# Editing a helical minibinder against a streptococcal peptidase

A lone tryptophan sat among the aliphatic and aromatic side chains of this largely helical site on a Streptococcus peptidase. An 83-residue minibinder laid two helices against it.

Target sequence: MGEIKYDSGQHKQFQDELQKIGDGFDSLITELGNVKTSVSSSLKGEAATALETAIDDLTSKLTKAKTNWHTTKENAKQVEEIIKKADEAAKQAVNKK

Starting binder: DILLILLEEAADELIDLIKEYEKLAKEFTKAAKDPDEDSEEKIRKLISQLKSVSSSMIKLLSKMMKVIKLIKEIIDNEKKNHH

Predicted starting complex, target first:
């Protein structure tokens, strides 16, 4: 009866996914910075300016998304803790035998 | 140029996915604070939805990184040709 509803493997998977998402945002923002540096070093004129502006807009959007994700991640960690505690309690009730 | 448009669309989709994740997390917290007979089924459904949204975000982030790296390679080739 207590099995299956809250899988402990799913709790760990949530933690790993939360971390991967944060790491993904950081990696994207870093790589966009690298692209902007390449544009500044390699291109000049209106084409370079247009590319740098587009990259800056995307970086700004992703930075705001990262900030929103950081807040959401903290709420999700509370969710994961509630699930983890409930699953451990159910597991211990089964394992008493 | 088209690669930048794809990245902008992907970023907009990521923002929507984050909003959906936050909504689901708030619904979960509410259900956990006021548990009743239906809370167990509601919570299980919310966990499945949270997992679906997070998997979509991971896939989209990976796709965006590939596109960004392709853009960088194109630009680096322009730099190499100047020197």
């Amino acid at each position: 009866m207590g099995e299956i509803k809250y899988d402990s493997g799913q709790h760990k998977q949530f933690q790993d996914e939360l971390q991967k998402i944060g790491d993904g945002f950081d990696s994207l923002i870093t790589e966009l910075g690298n692209v902007k540096t390449s544009v500044s070093s390699s291109l000049k004129g209106e084409a370079a300016t247009a590319l740098e502006t587009a990259i800056d807009d995307l970086t700004s959007k992703l930075t705001k998304a990262k900030t929103n994700w950081h807040t959401t991640k903290e709420n999700a960690k509370q969710v994961e803790e509630i699930i983890k505690k409930a699953d451990e309690a159910a597991k211990q009730a089964v394992n008493k035998k | 140029d088209i690669l930048l448009i794809l990245l902008e669309e992907a970023a907009d989709e990521l923002i929507d996915l984050i909003k959906e994740y936050e909504k689901l997390a708030k619904e979960f917290t509410k259900a956990a604070k006021d548990p009743d007979e239906d809370s167990e089924e509601k919570i299980r459904k919310l966990i499945s939805q949270l997992k679906s949204v997070s998997s979509s975000m991971i896939k989209l982030l990976s796709k965006m990184m590939k596109v960004i790296k392709l853009i960088k390679e194109i630009i680096d080739n322009e730099k190499k040709n100047h020197h």

Every structure and binding outcome here was predicted by computation, and none was measured. Each design edited the incumbent, the best binder so far, and was compared with it. The starting binder was the first incumbent.

## 1. L14F and I68V

On the binder's first helix, L14 touched target F25; on its second, I68 met target L28, E31 and L32. The modelled interface deteriorated. F14 added target A65, but V68 no longer reached L28, so the shorter side chain may have left a gap.

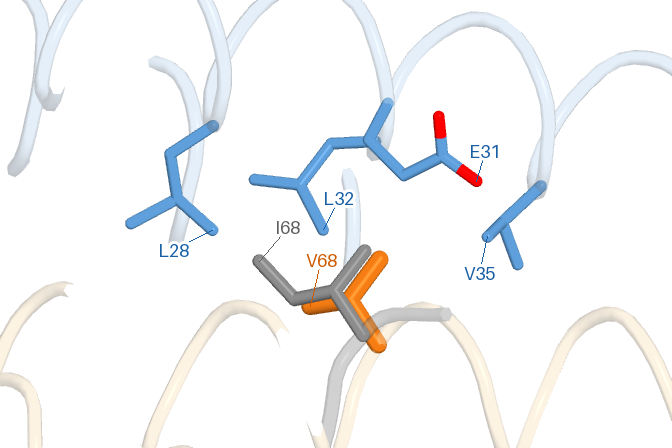
I68V near target L28, E31, L32 and V35, with the old side chain gray, the new one orange and the target blue. Throughout, dashed lines are the polar contacts of just the one model drawn; the discussion ignores those that don't recur across predictions.

## 2. Y21F and I68L

Binder Y21, in the first helix, lay against target L18, W69 (the tryptophan), T72 and A76, while I68 covered target L28, E31 and L32. Editing both brought a predicted loss. F21 traded target L18 for F14, and L68 traded target L28 for V35. Either shift could have spoiled the fit.

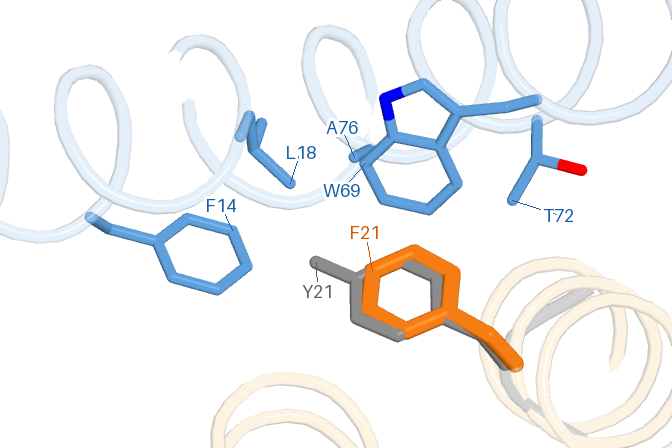
Y21F with target F14, L18, W69, T72 and A76.

## 3. E40Q and K79R

At opposite ends of the binder's second helix, E40 had no stable partner and K79 rested on target S42. The prediction hardly moved, and the incumbent stayed. Q40 hydrogen-bonded to the backbone of target E3 and R79 kept S42; such peripheral contacts probably mattered little.

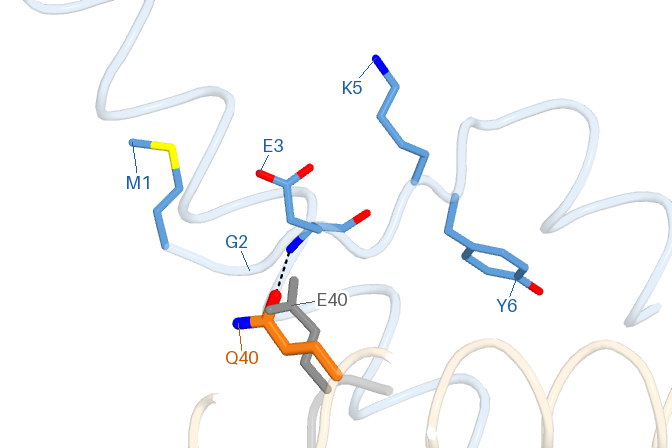
E40Q beside target E3, K5 and Y6.

## 4. T29N and R44S

Binder T29 only grazed target V79, as R44 did target K5. The modelled interface held level. N29 hydrogen-bonded to target Q78, and S44 had no lasting contact. An exposed hydrogen bond often just replaces one to water, which may explain the indifference.

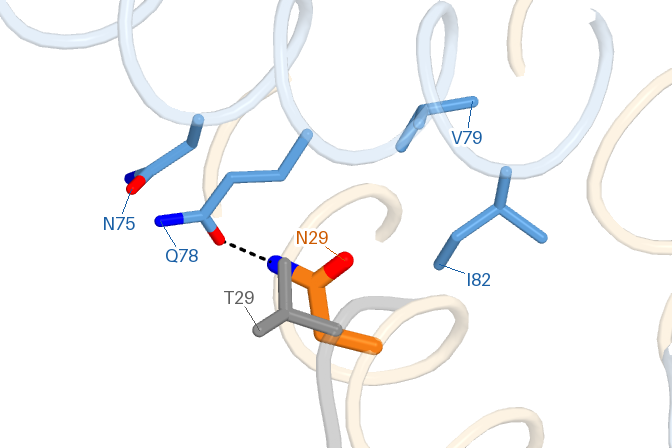
T29N with target N75, Q78, V79 and I82.

## 5. D12S and F28Q

In the binder's first helix, D12 formed a salt bridge with target K61, and F28 covered target V79, I82 and I83. A predicted loss followed. S12 hydrogen-bonded to K61 instead, while Q28 kept V79 and I83 but gave up I82. The pair plausibly surrendered charge attraction and packing with little in return.

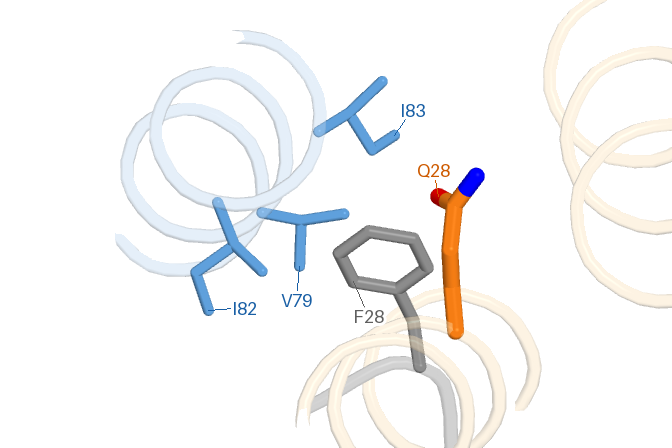
F28Q against target V79, I82 and I83.

## 6. M64L and K72L

Along the binder's second helix, M64 reached target L28 and L62, and K72 lay across target N34 and V35. The modelled interface deteriorated sharply. The leucines retained only L28 and V35, respectively, and binder I18 lost target W69. Both replacements were shorter and branched, so reach may have mattered more than hydrophobicity.

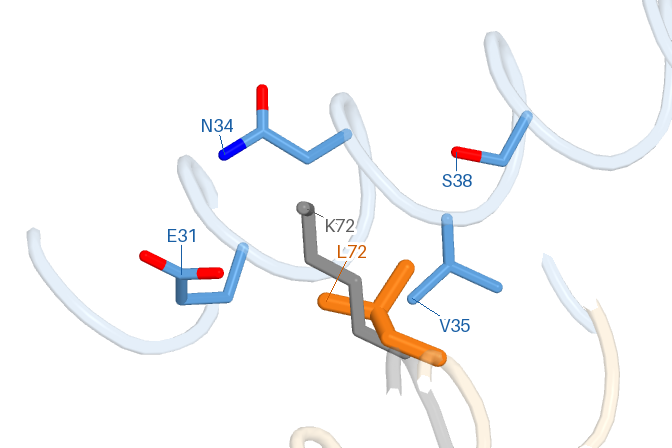
K72L with target E31, N34, V35 and S38.

## 7. L4A and K69I

Binder L4, near the N-terminus, touched target L51, and binder K69 leaned on target E31. Together the edits gave a predicted loss. A4 made no steady contact and I69 merely brushed E31. Losing a nonpolar contact or removing a positive charge beside the glutamate could each have contributed.

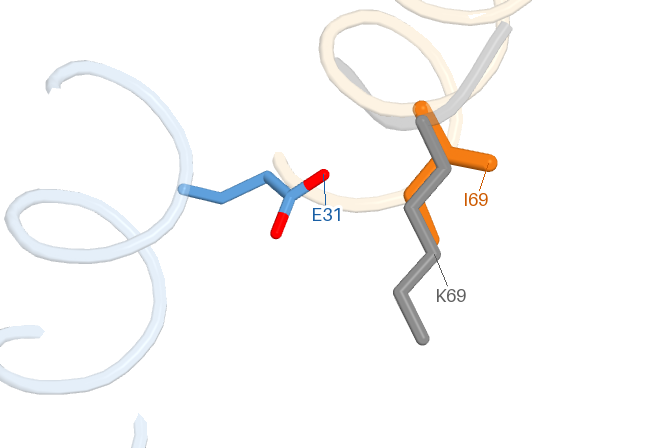
K69I next to target E31.

## 8. L4I

This edit changed only the branching of the binder residue touching target L51. The modelled interface was essentially unchanged, and the edit was not kept. I4 still met L51, suggesting that either aliphatic shape served.

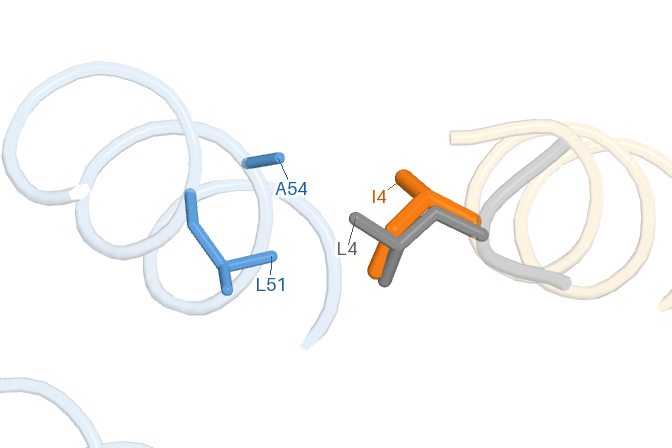
L4I with target L51 and A54.

## 9. I75V

Late in the binder's second helix, I75 sat against target S38 and V39. Trimming it produced neither a predicted gain nor a loss. V75 held both contacts, so the extra carbon was apparently dispensable.

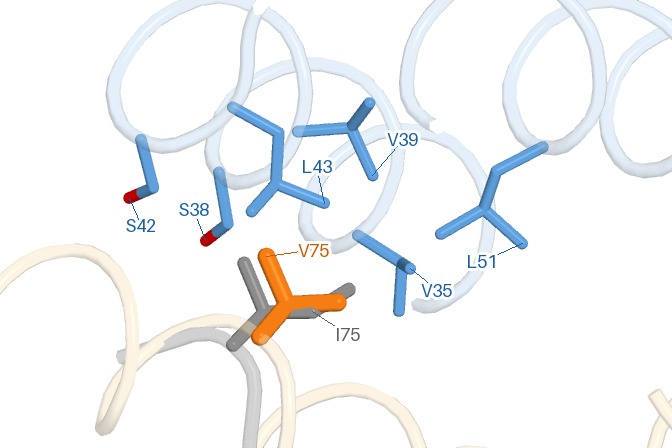
I75V among target V35, S38, V39 and S42.

## 10. Y21M

Binder Y21, which spanned target L18, W69, T72 and A76, was edited alone. The result was a predicted loss. M21 kept W69 and T72 but missed L18 and A76. A flexible chain probably could not fill the space as tyrosine's broad ring had.

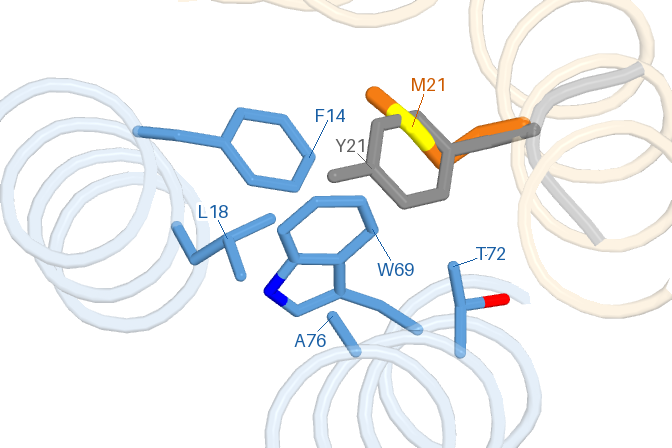
Y21M with target L18, W69, T72 and A76.

## 11. L4K and A11Y

Binder L4 touched target L51, and the small A11 sat against target K61. With these edits the modelled interface deteriorated. K4 found no stable partner. Y11 still touched K61, but binder E8 and I15 stopped packing against that lysine and D12 lost its salt bridge, suggesting that the ring crowded them out.

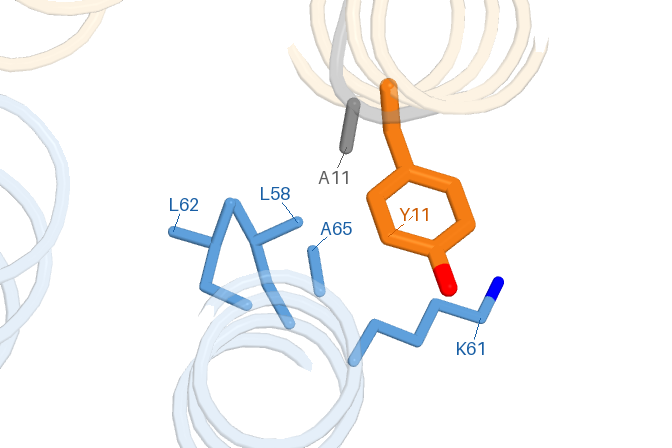
A11Y near target L58, K61, L62 and A65.

## 12. L61Q and I68M

Midway along the binder's second helix, L61 lay on target I21, G24, F25 and L28; I68 met target L28, E31 and L32. The modelled interface improved, and this design became the incumbent.

Q61 gave up F25 but kept the rest and hydrogen-bonded to the backbone of target I21. Nearby G24, lacking a side chain, may have left that backbone accessible. M68 preserved isoleucine's contacts, including the L28 contact that valine and leucine had lost. Neither edit was tested alone, so the credit belonged to the pair.

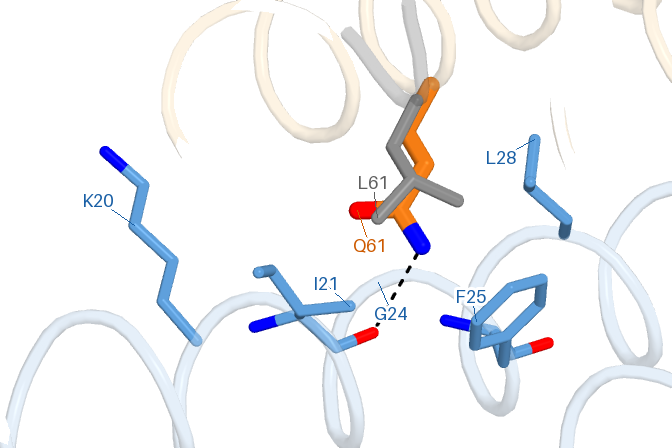
L61Q against target I21, G24, F25 and L28.

## 13. D12I and E40K

In the new incumbent, binder D12 paired with target K61 and E40 touched target E3. The prediction came out about even, leaving the incumbent in place. I12 had no steady partner and K40 only skimmed target I4. The D12 salt bridge seemed expendable, unless removing the like-charge pairing at E3 offset its loss.

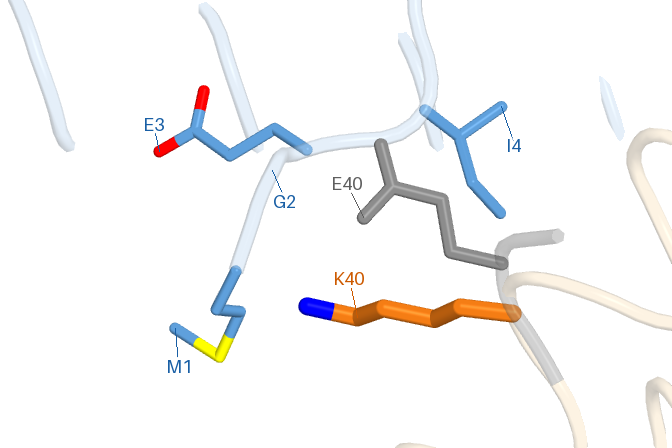
E40K beside target M1, G2, E3 and I4.

## 14. L4Q and F28Y

Binder L4 now only grazed target L51 and A54, while F28 rested on target V79 and I83. This pair brought a predicted loss. Q4 brushed A54 and Y28 kept the same partners, so the contacts offered no clear explanation.

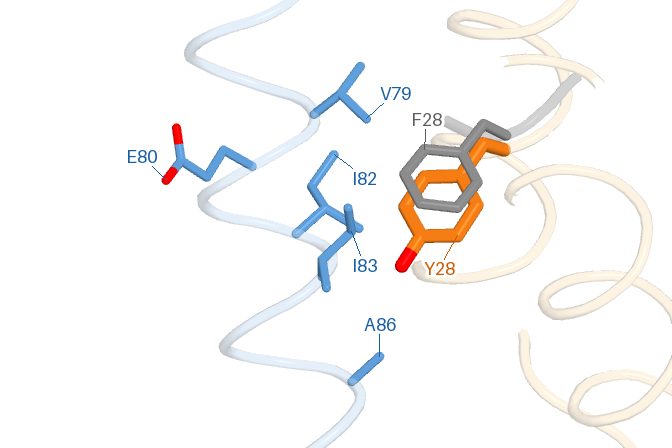
F28Y with target V79, E80, I82 and I83.

## 15. F28R

A positively charged chain replaced the binder ring lying on target V79 and I83. It delivered a predicted gain and joined Q61 and M68 in the incumbent.

R28 kept both nonpolar contacts, formed a salt bridge with target E80 and hydrogen-bonded to the backbone of target A76. Elsewhere, binder K69 gained a salt bridge with target E31. Arginine probably suited this patch because its stem could pack while its charged tip reached partners that neither glutamine nor tyrosine had engaged.

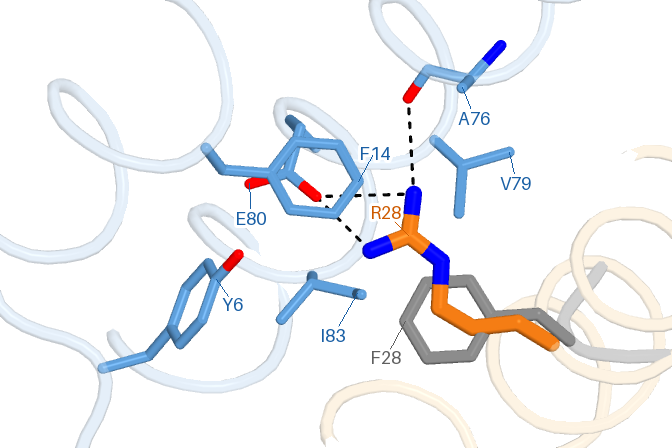
F28R with target A76, V79, E80 and I83.

## 16. Y21M

The edit from design 10 returned with R28 present, where binder Y21 touched target L18, W69 and T72. The predicted loss was large. M21 again missed L18, and R28 lost both its salt bridge and its backbone hydrogen bond. The tyrosine may therefore also have helped position the arginine, two helical turns away.

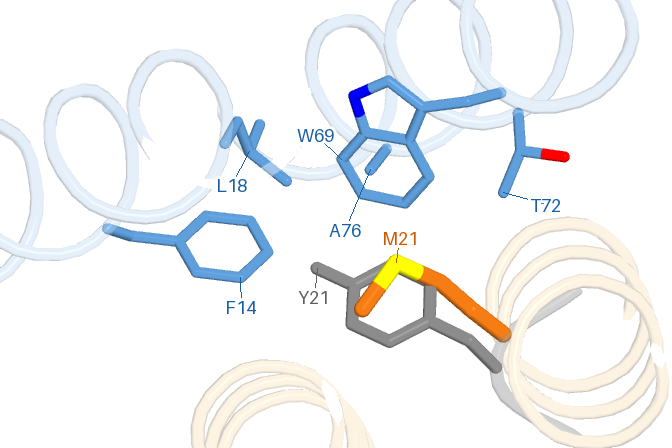
Y21M near target F14, L18, W69 and T72.

## What the target wants

Design 15 was the best overall. Carrying L61Q, I68M and F28R, it had a confidently modelled interface and a large predicted gain over the start.

Final binder: DILLILLEEAADELIDLIKEYEKLAKERTKAAKDPDEDSEEKIRKLISQLKSVSSSMIKLQSKMMKVMKLIKEIIDNEKKNHH

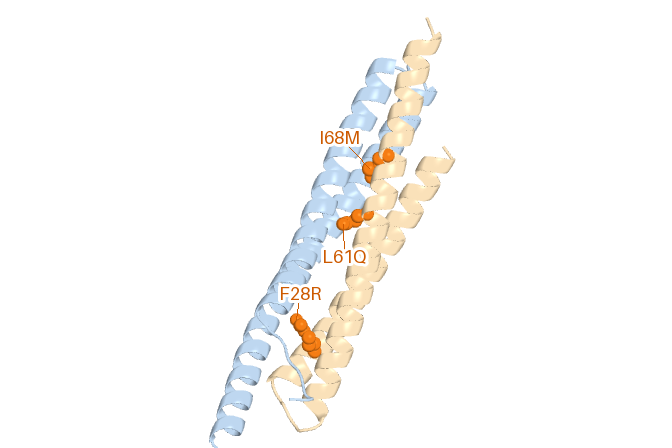
The final complex, with the target pale blue, the binder pale orange and side chains that differ from the start as orange spheres.

On the binder's first helix, the predictions favored tyrosine at 21, against target L18 and W69, and arginine at 28, joining nonpolar packing to a salt bridge with target E80. On the second, they favored glutamine at 61, bonding to the target backbone, together with methionine at 68, reaching target L28. Binder I18 and M57 also covered target W69, though neither was varied.

Evidence from paired edits, and so less certain, favored a small residue at binder position 11, an aliphatic one at 4, long chains at 64 and 72, and lysine at 69 facing target E31. Position 75 tolerated valine, and new hydrogen bonds at the rim brought no predicted gain. The predictions argued against removing the ring at 21, crowding target K61, or shortening the side chains that reached target L28 and L62.